Editing an antibody Fv against a bacterial OmpA-like domain

The target, an OmpA-like domain-containing protein: MYVNFDTDQTTIRPESEPTVAEVVTLLRQHPQLRLGVEGHTDNTGSPAHNRQLSQGRAQAVVAKLTQAGIATERLRAAGFGSDKPLVANDTEPHKAQNRRVELVKL

The starting Fv, with its heavy (HC) and light (LC) chains: VH: QVQLQQSGTELMRPGASVKISCKAFGYTFTSHGINWMKQRPGQGLDWIGYISPQLLITTNNRKFKGKATLTVDRSSSTAYMELSSLTSEDSAVYYCARPRNKESGLAYWGQGTLVTVSA VL: DIVLTQSPTYLAVSLGQRATISCRASESIPAYLAEWLHWYQQKPGQPPKLLIYRVSNLASGIPARFSGSGSRTDFTLTINPVETDDVATYYCQQEGSDSSTFGSGTKLEIK

The site combines a helical stretch, from Pro47 to Gly56, with loops carrying Asp8, Thr44 to Ser46, Ser82 and Asp83. Antibody residues are marked HC or LC, target residues go unmarked, and numbering is sequential along each chain. Every structure here is a model, and every verdict on binding comes from a computed assessment of the interface, with nothing measured.

In the starting model, CDR-H2 gathers around Gln52, with HC Tyr50 also touching Ala48 and HC Ile57 reaching Gln55. From CDR-H3, HC Lys102 forms a salt bridge with Asp8. LC Leu33 and the framework residue LC Trp36 lie against Pro47, LC Tyr32 hydrogen-bonds to Asp83, and LC Asp98 pairs with Arg51. Each candidate is built on the current lead, initially this design, and compared with it.

1. HC Ile57 to Gln is disfavored by the calculation. The isoleucine rests against Gln52 and Gln55 while its backbone hydrogen-bonds to Gln52. With glutamine the Fv cannot be placed reliably, so there are no new contacts to read. Although its neighbors are glutamines, this position may be better served by a nonpolar side chain lying against them than by another amide. The edit is dropped.

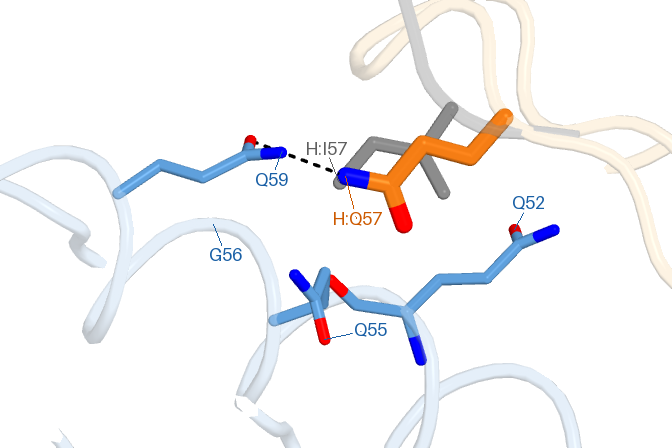
HC Ile57 to Gln beside Gln52, Gln55, Gly56 and Gln59, with the old side chain in gray, the new one in orange and target residues in blue. Here and below, any dashes link polar atoms that lie close in one sampled model; the description keeps to bonds found in a majority of the models.

2. HC Ile51 to Asn, HC Thr58 to Ser, HC Lys102 to Asn and LC Ser97 to Ile together give a predicted loss, and none is kept. Three of the original residues only graze the target, whereas HC Lys102 supplies the salt bridge to Asp8 and a backbone hydrogen bond with Ser46. Losing that charge is a natural suspect, but with four edits and an uncertain model of the complex, the cause cannot be assigned.

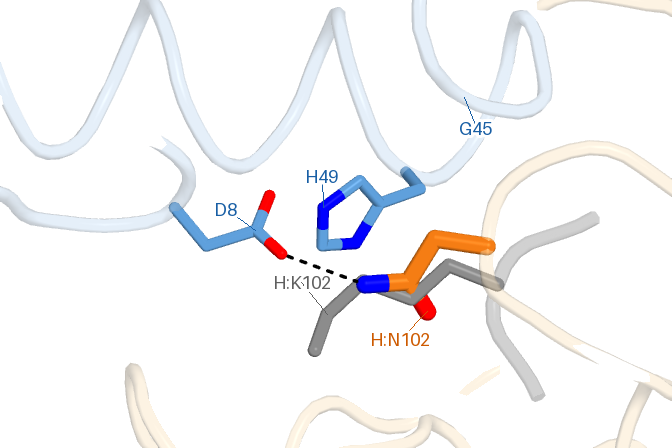
HC Lys102 to Asn, shown with Asp8, Gly45 and His49.

3. With HC Tyr50 to Phe, predicted binding is essentially unchanged. Phenylalanine sits against Ala48 and Gln52 as tyrosine does, and the hydrogen bond to Gln52 survives because it comes from the antibody's backbone. The hydroxyl therefore looks dispensable as long as the ring remains. The current lead keeps its tyrosine.

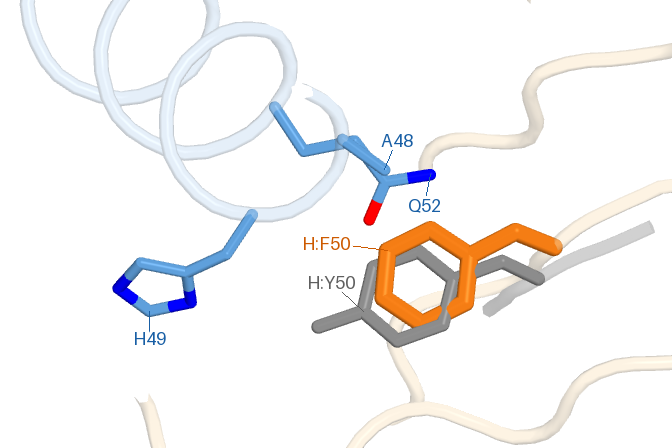
HC Tyr50 to Phe next to Ala48, His49 and Gln52.

4. LC Glu95 to Asp makes predicted binding weaker and is set aside. The glutamate, in CDR-L3, only brushes Ser46 and Pro47, and the aspartate version yields no dependable pose. The charge is the same and the side chain just one methylene shorter, so these marginal contacts do little to explain the result.

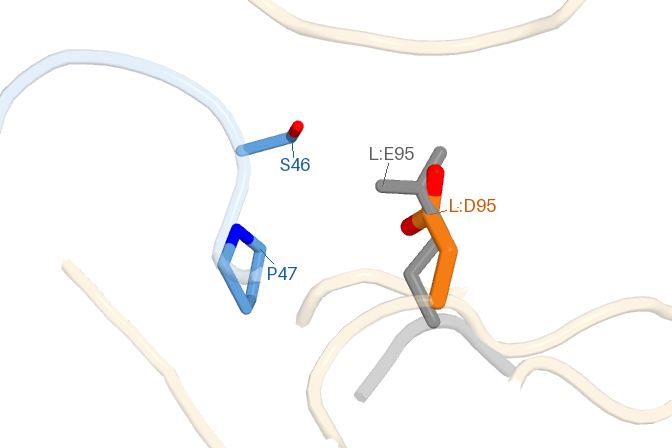
LC Glu95 to Asp, laid onto the earlier design's pose near Ser46 and Pro47.

5. HC Thr59 to Arg is a predicted loss. Threonine hydrogen-bonds to Gln52 at short range; with arginine, the model does not settle on a trustworthy arrangement. A long, positively charged side chain may be hard to fit where a small hydroxyl serves, particularly with Arg51 nearby. Threonine stays.

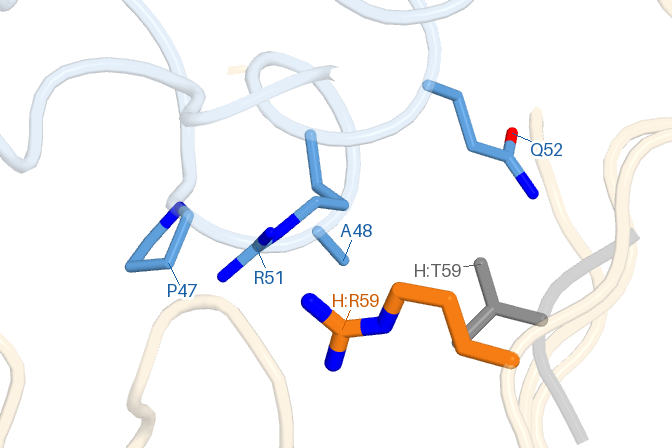
HC Thr59 to Arg among Pro47, Ala48, Arg51 and Gln52.

6. HC Leu106 to Pro brings a large predicted gain and becomes the current lead. Neither residue makes a lasting contact with the target. The difference appears further along CDR-H3, where HC Lys102 now touches Thr44 and hydrogen-bonds to it. Proline restricts backbone rotation, so a reasonable inference is that it holds the loop in a shape that presents the lysine better.

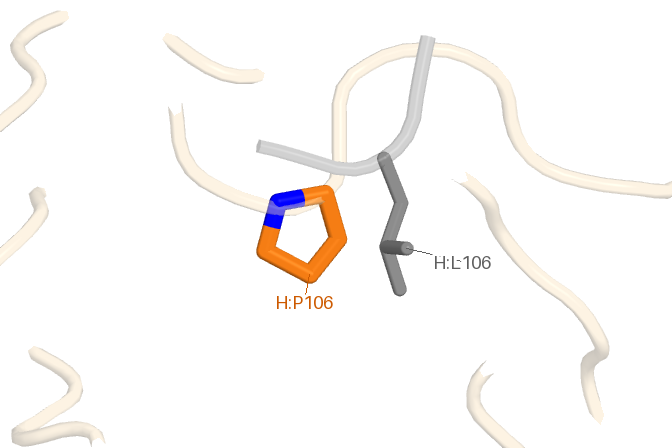
HC Leu106 to Pro, with no target residue close enough to be drawn.

7. The calculation is indifferent to HC Thr58 to Ala. Both residues make only glancing contact with Gln52, so the threonine's hydroxyl and methyl group seem to add little, even though the positions on either side engage the target directly. The edit is not carried forward.

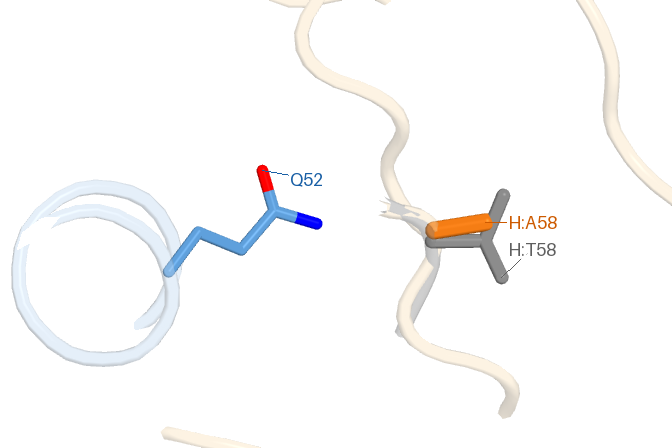
HC Thr58 to Ala near Gln52.

8. HC Tyr50 to Thr, HC Ile51 to Leu, HC Ser52 to Arg and HC Ile57 to Val are, as a set, strongly disfavored by the calculation. HC Thr50 keeps the backbone hydrogen bond to Gln52 but gives up the ring's contacts with Ala48, His49 and Gln52, and HC Leu55 also loses its hold on Gln52. HC Val57 retains the isoleucine's partners, and HC Leu51 remains peripheral. HC Arg52 adds hydrogen bonds to His49 and leans on Gln52, while HC Lys102 gains contact with His49. The new contacts may fail to repay the lost packing around the helix, though no single edit can be blamed. All four are discarded.

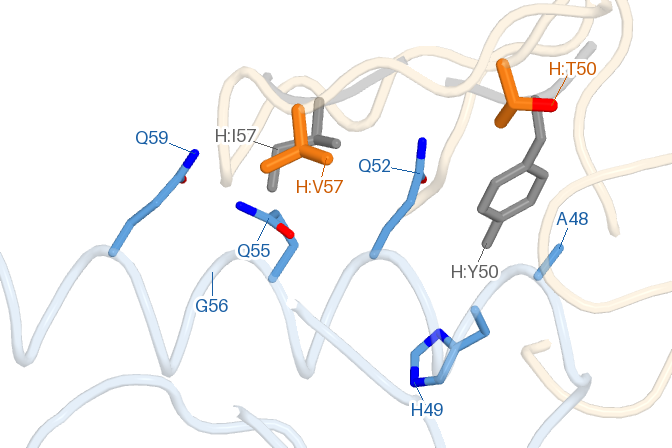
HC Ile57 to Val and HC Tyr50 to Thr along the helix bearing Ala48, His49, Gln52 and Gln55.

9. Combining HC Thr59 to Gln, LC Tyr32 to Lys, LC Glu95 to Ile and LC Asp98 to Glu produces a large predicted loss. The set disturbs three polar links at once: HC Thr59 with Gln52, LC Tyr32 with Asp83, and LC Asp98 with Arg51. It also replaces LC Glu95, which proved sensitive in candidate 4. No reliable pose emerges to show which change matters, and the current lead stands.

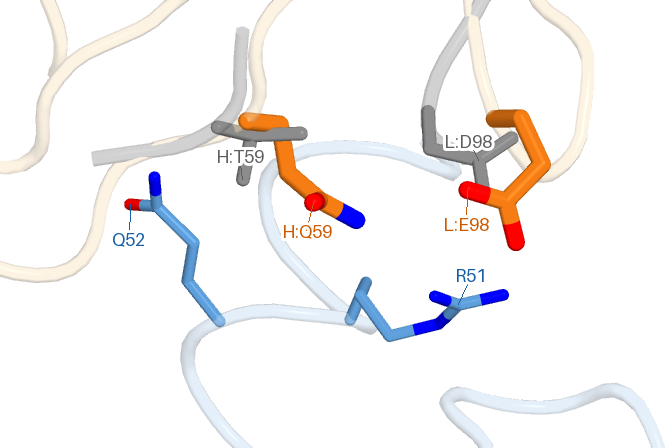
HC Thr59 to Gln and LC Asp98 to Glu, laid onto the earlier design's pose beside Arg51 and Gln52.

10. For LC Asp98 to Phe, predicted binding is weaker. The ring lies against Arg51 but cannot replace the aspartate's salt bridge. Its neighbor LC Ser97 gains a hydrogen bond to Asp83 while leaving Pro47, and HC Lys102 loses its contacts with Thr44. This suggests that the charge pair helps seat the Fv across the whole site, so the aspartate is retained.

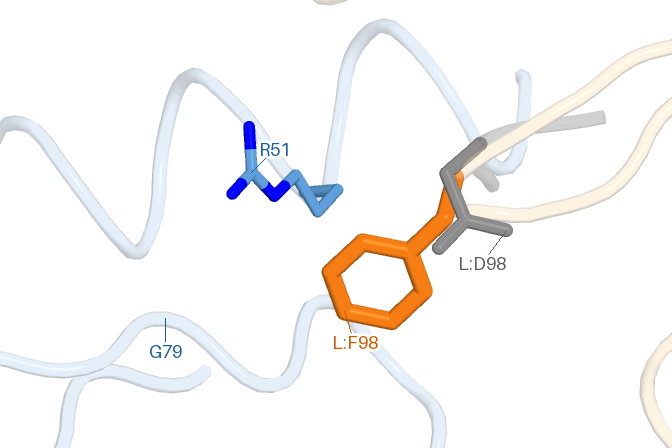
LC Asp98 to Phe with Arg51 and Gly79.

11. HC Ile57 to His leaves predicted binding much weaker. As with glutamine, the isoleucine's fit against Gln52 and Gln55 gives way to a complex that cannot be modelled with confidence. Two different polar replacements now point toward an aliphatic side chain here, and the rigid imidazole may be especially awkward against the helix. Isoleucine remains in the current lead.

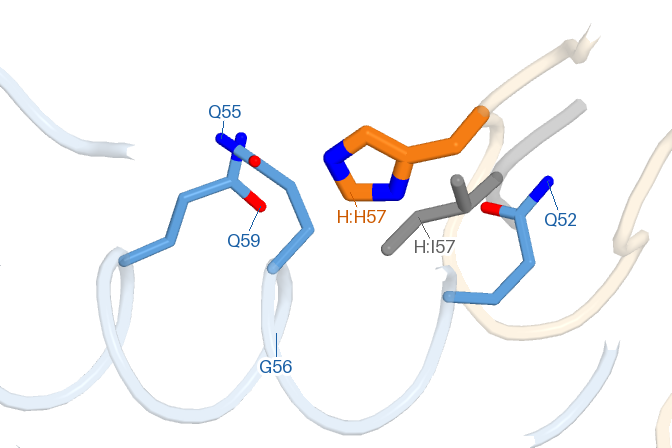
HC Ile57 to His facing Gln52, Gln55, Gly56 and Gln59.

12. LC Tyr32 to Arg is favored by the calculation and is carried forward. Tyrosine touches Asp83 and hydrogen-bonds to it; arginine keeps the close contact and forms a salt bridge. Pairing the carboxylate with an opposite charge is the likely benefit. Lysine was part of a large predicted loss in candidate 9, but three other edits came with it, so whether any positive side chain would serve remains open.

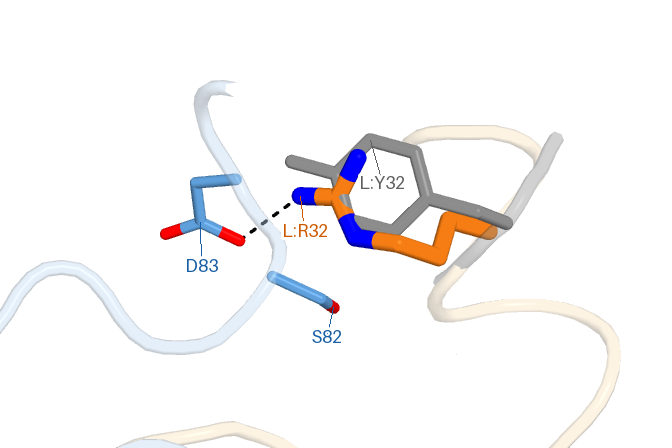
LC Tyr32 to Arg beside Ser82 and Asp83.

13. HC His32 to Phe, HC Ile57 to Met, HC Glu103 to Asp and LC Ile29 to Leu give a predicted gain, and all four enter the current lead. Methionine preserves the contacts with Gln52 and Gln55 and the backbone hydrogen bond, consistent with a preference for nonpolar chains there. HC Asp103 hydrogen-bonds to the backbone of Gly45, where the longer glutamate merely skims Thr44 and Gly45. HC position 32 and LC position 29 have no persistent target contact before or after. Elsewhere, LC Arg32 gains contact with Ser82, HC Tyr50 loses its backbone hydrogen bond to Gln52, and HC Lys102 fits less closely against Asp8 while keeping the salt bridge. The bond to Gly45 is a plausible contributor, but the credit belongs to the set.

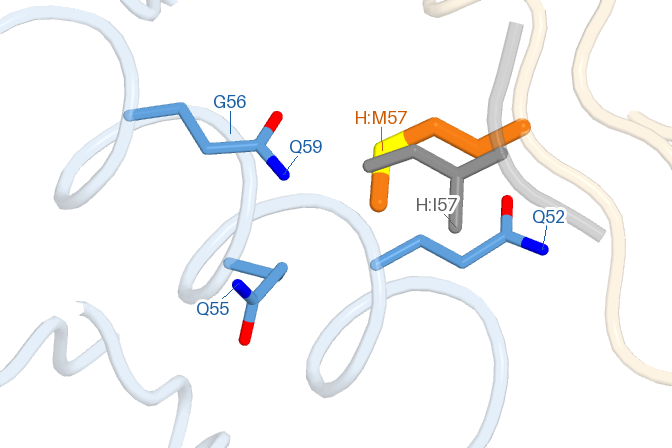
HC Ile57 to Met against Gln52, Gln55, Gly56 and Gln59.

14. HC Lys102 to Asn, this time alone, is disfavored by the calculation. Lysine forms the salt bridge to Asp8 and rests against Thr44. Asparagine trades these for a neutral hydrogen bond to Asp8 and backbone-to-backbone bonds with Gly45 and Ser46. Those bonds apparently do not make up for the lysine's charge and reach, which fits the suspicion raised in candidate 2. Lysine is kept.

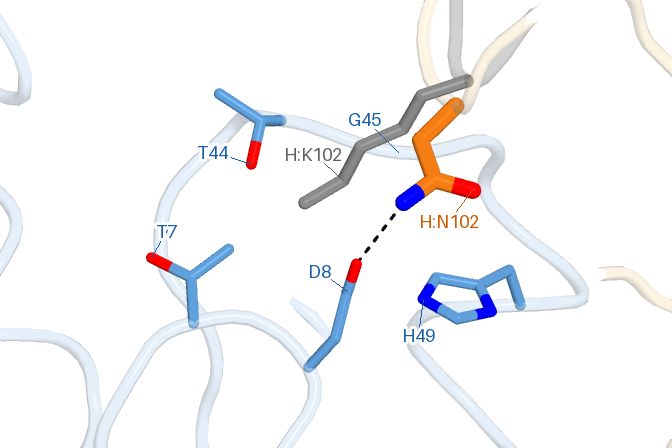
HC Lys102 to Asn among Thr7, Asp8, Thr44, Gly45 and His49.

15. A large predicted loss follows HC Leu55 to Ser, and the edit is dropped. Leucine lies against Gln52, which the small serine hardly reaches. The hydrogen bond from HC Asp103 to Gly45 disappears too, suggesting that the leucine's bulk helps position the heavy chain beyond its own patch of helix.

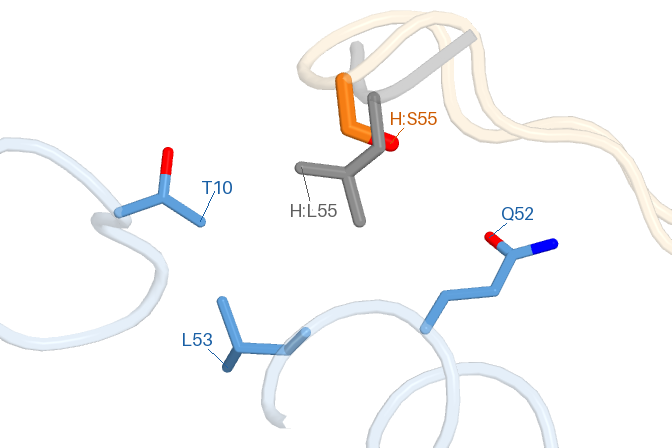
HC Leu55 to Ser near Thr10, Gln52 and Leu53.

The best design overall is candidate 13, with a confidently modelled interface and much stronger predicted binding than the start. It carries HC Phe32, HC Met57, HC Asp103, HC Pro106, LC Leu29 and LC Arg32.

Its sequence: VH: QVQLQQSGTELMRPGASVKISCKAFGYTFTSFGINWMKQRPGQGLDWIGYISPQLLMTTNNRKFKGKATLTVDRSSSTAYMELSSLTSEDSAVYYCARPRNKDSGPAYWGQGTLVTVSA VL: DIVLTQSPTYLAVSLGQRATISCRASESLPARLAEWLHWYQQKPGQPPKLLIYRVSNLASGIPARFSGSGSRTDFTLTINPVETDDVATYYCQQEGSDSSTFGSGTKLEIK

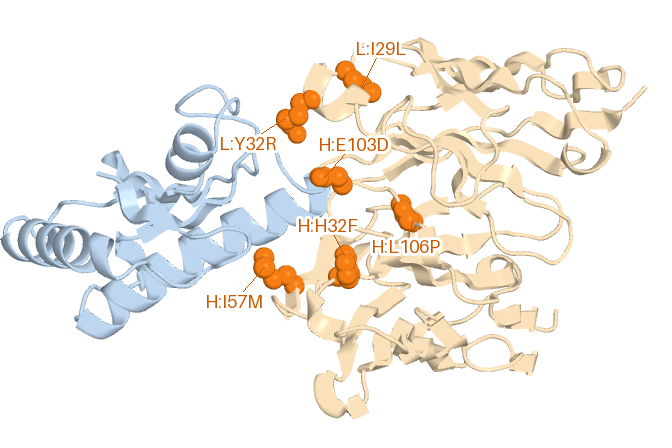
The whole final complex, with the target in pale blue, the Fv in pale orange and side chains that differ from the start as orange spheres.

For this target, the predictions favor mostly nonpolar packing around Gln52: an aromatic ring at HC 50, leucine at HC 55, and isoleucine or methionine at HC 57, with the small HC Thr59 supplying a hydrogen bond. Around that core they favor three complementary charges, HC Lys102 for Asp8, LC Arg32 for Asp83 and LC Asp98 for Arg51. Proline is preferred at HC 106, probably for shaping CDR-H3. The best model also has HC Asp103 bonded to Gly45 and LC Leu33 and LC Trp36 covering Pro47, though none of these is tested alone.

The calculations argue against glutamine or histidine at HC 57, a small polar residue at HC 55, arginine at HC 59 and shortening LC Glu95. They also disfavor giving up the salt bridges to Asp8 or Arg51, even when the replacement makes new contacts of its own.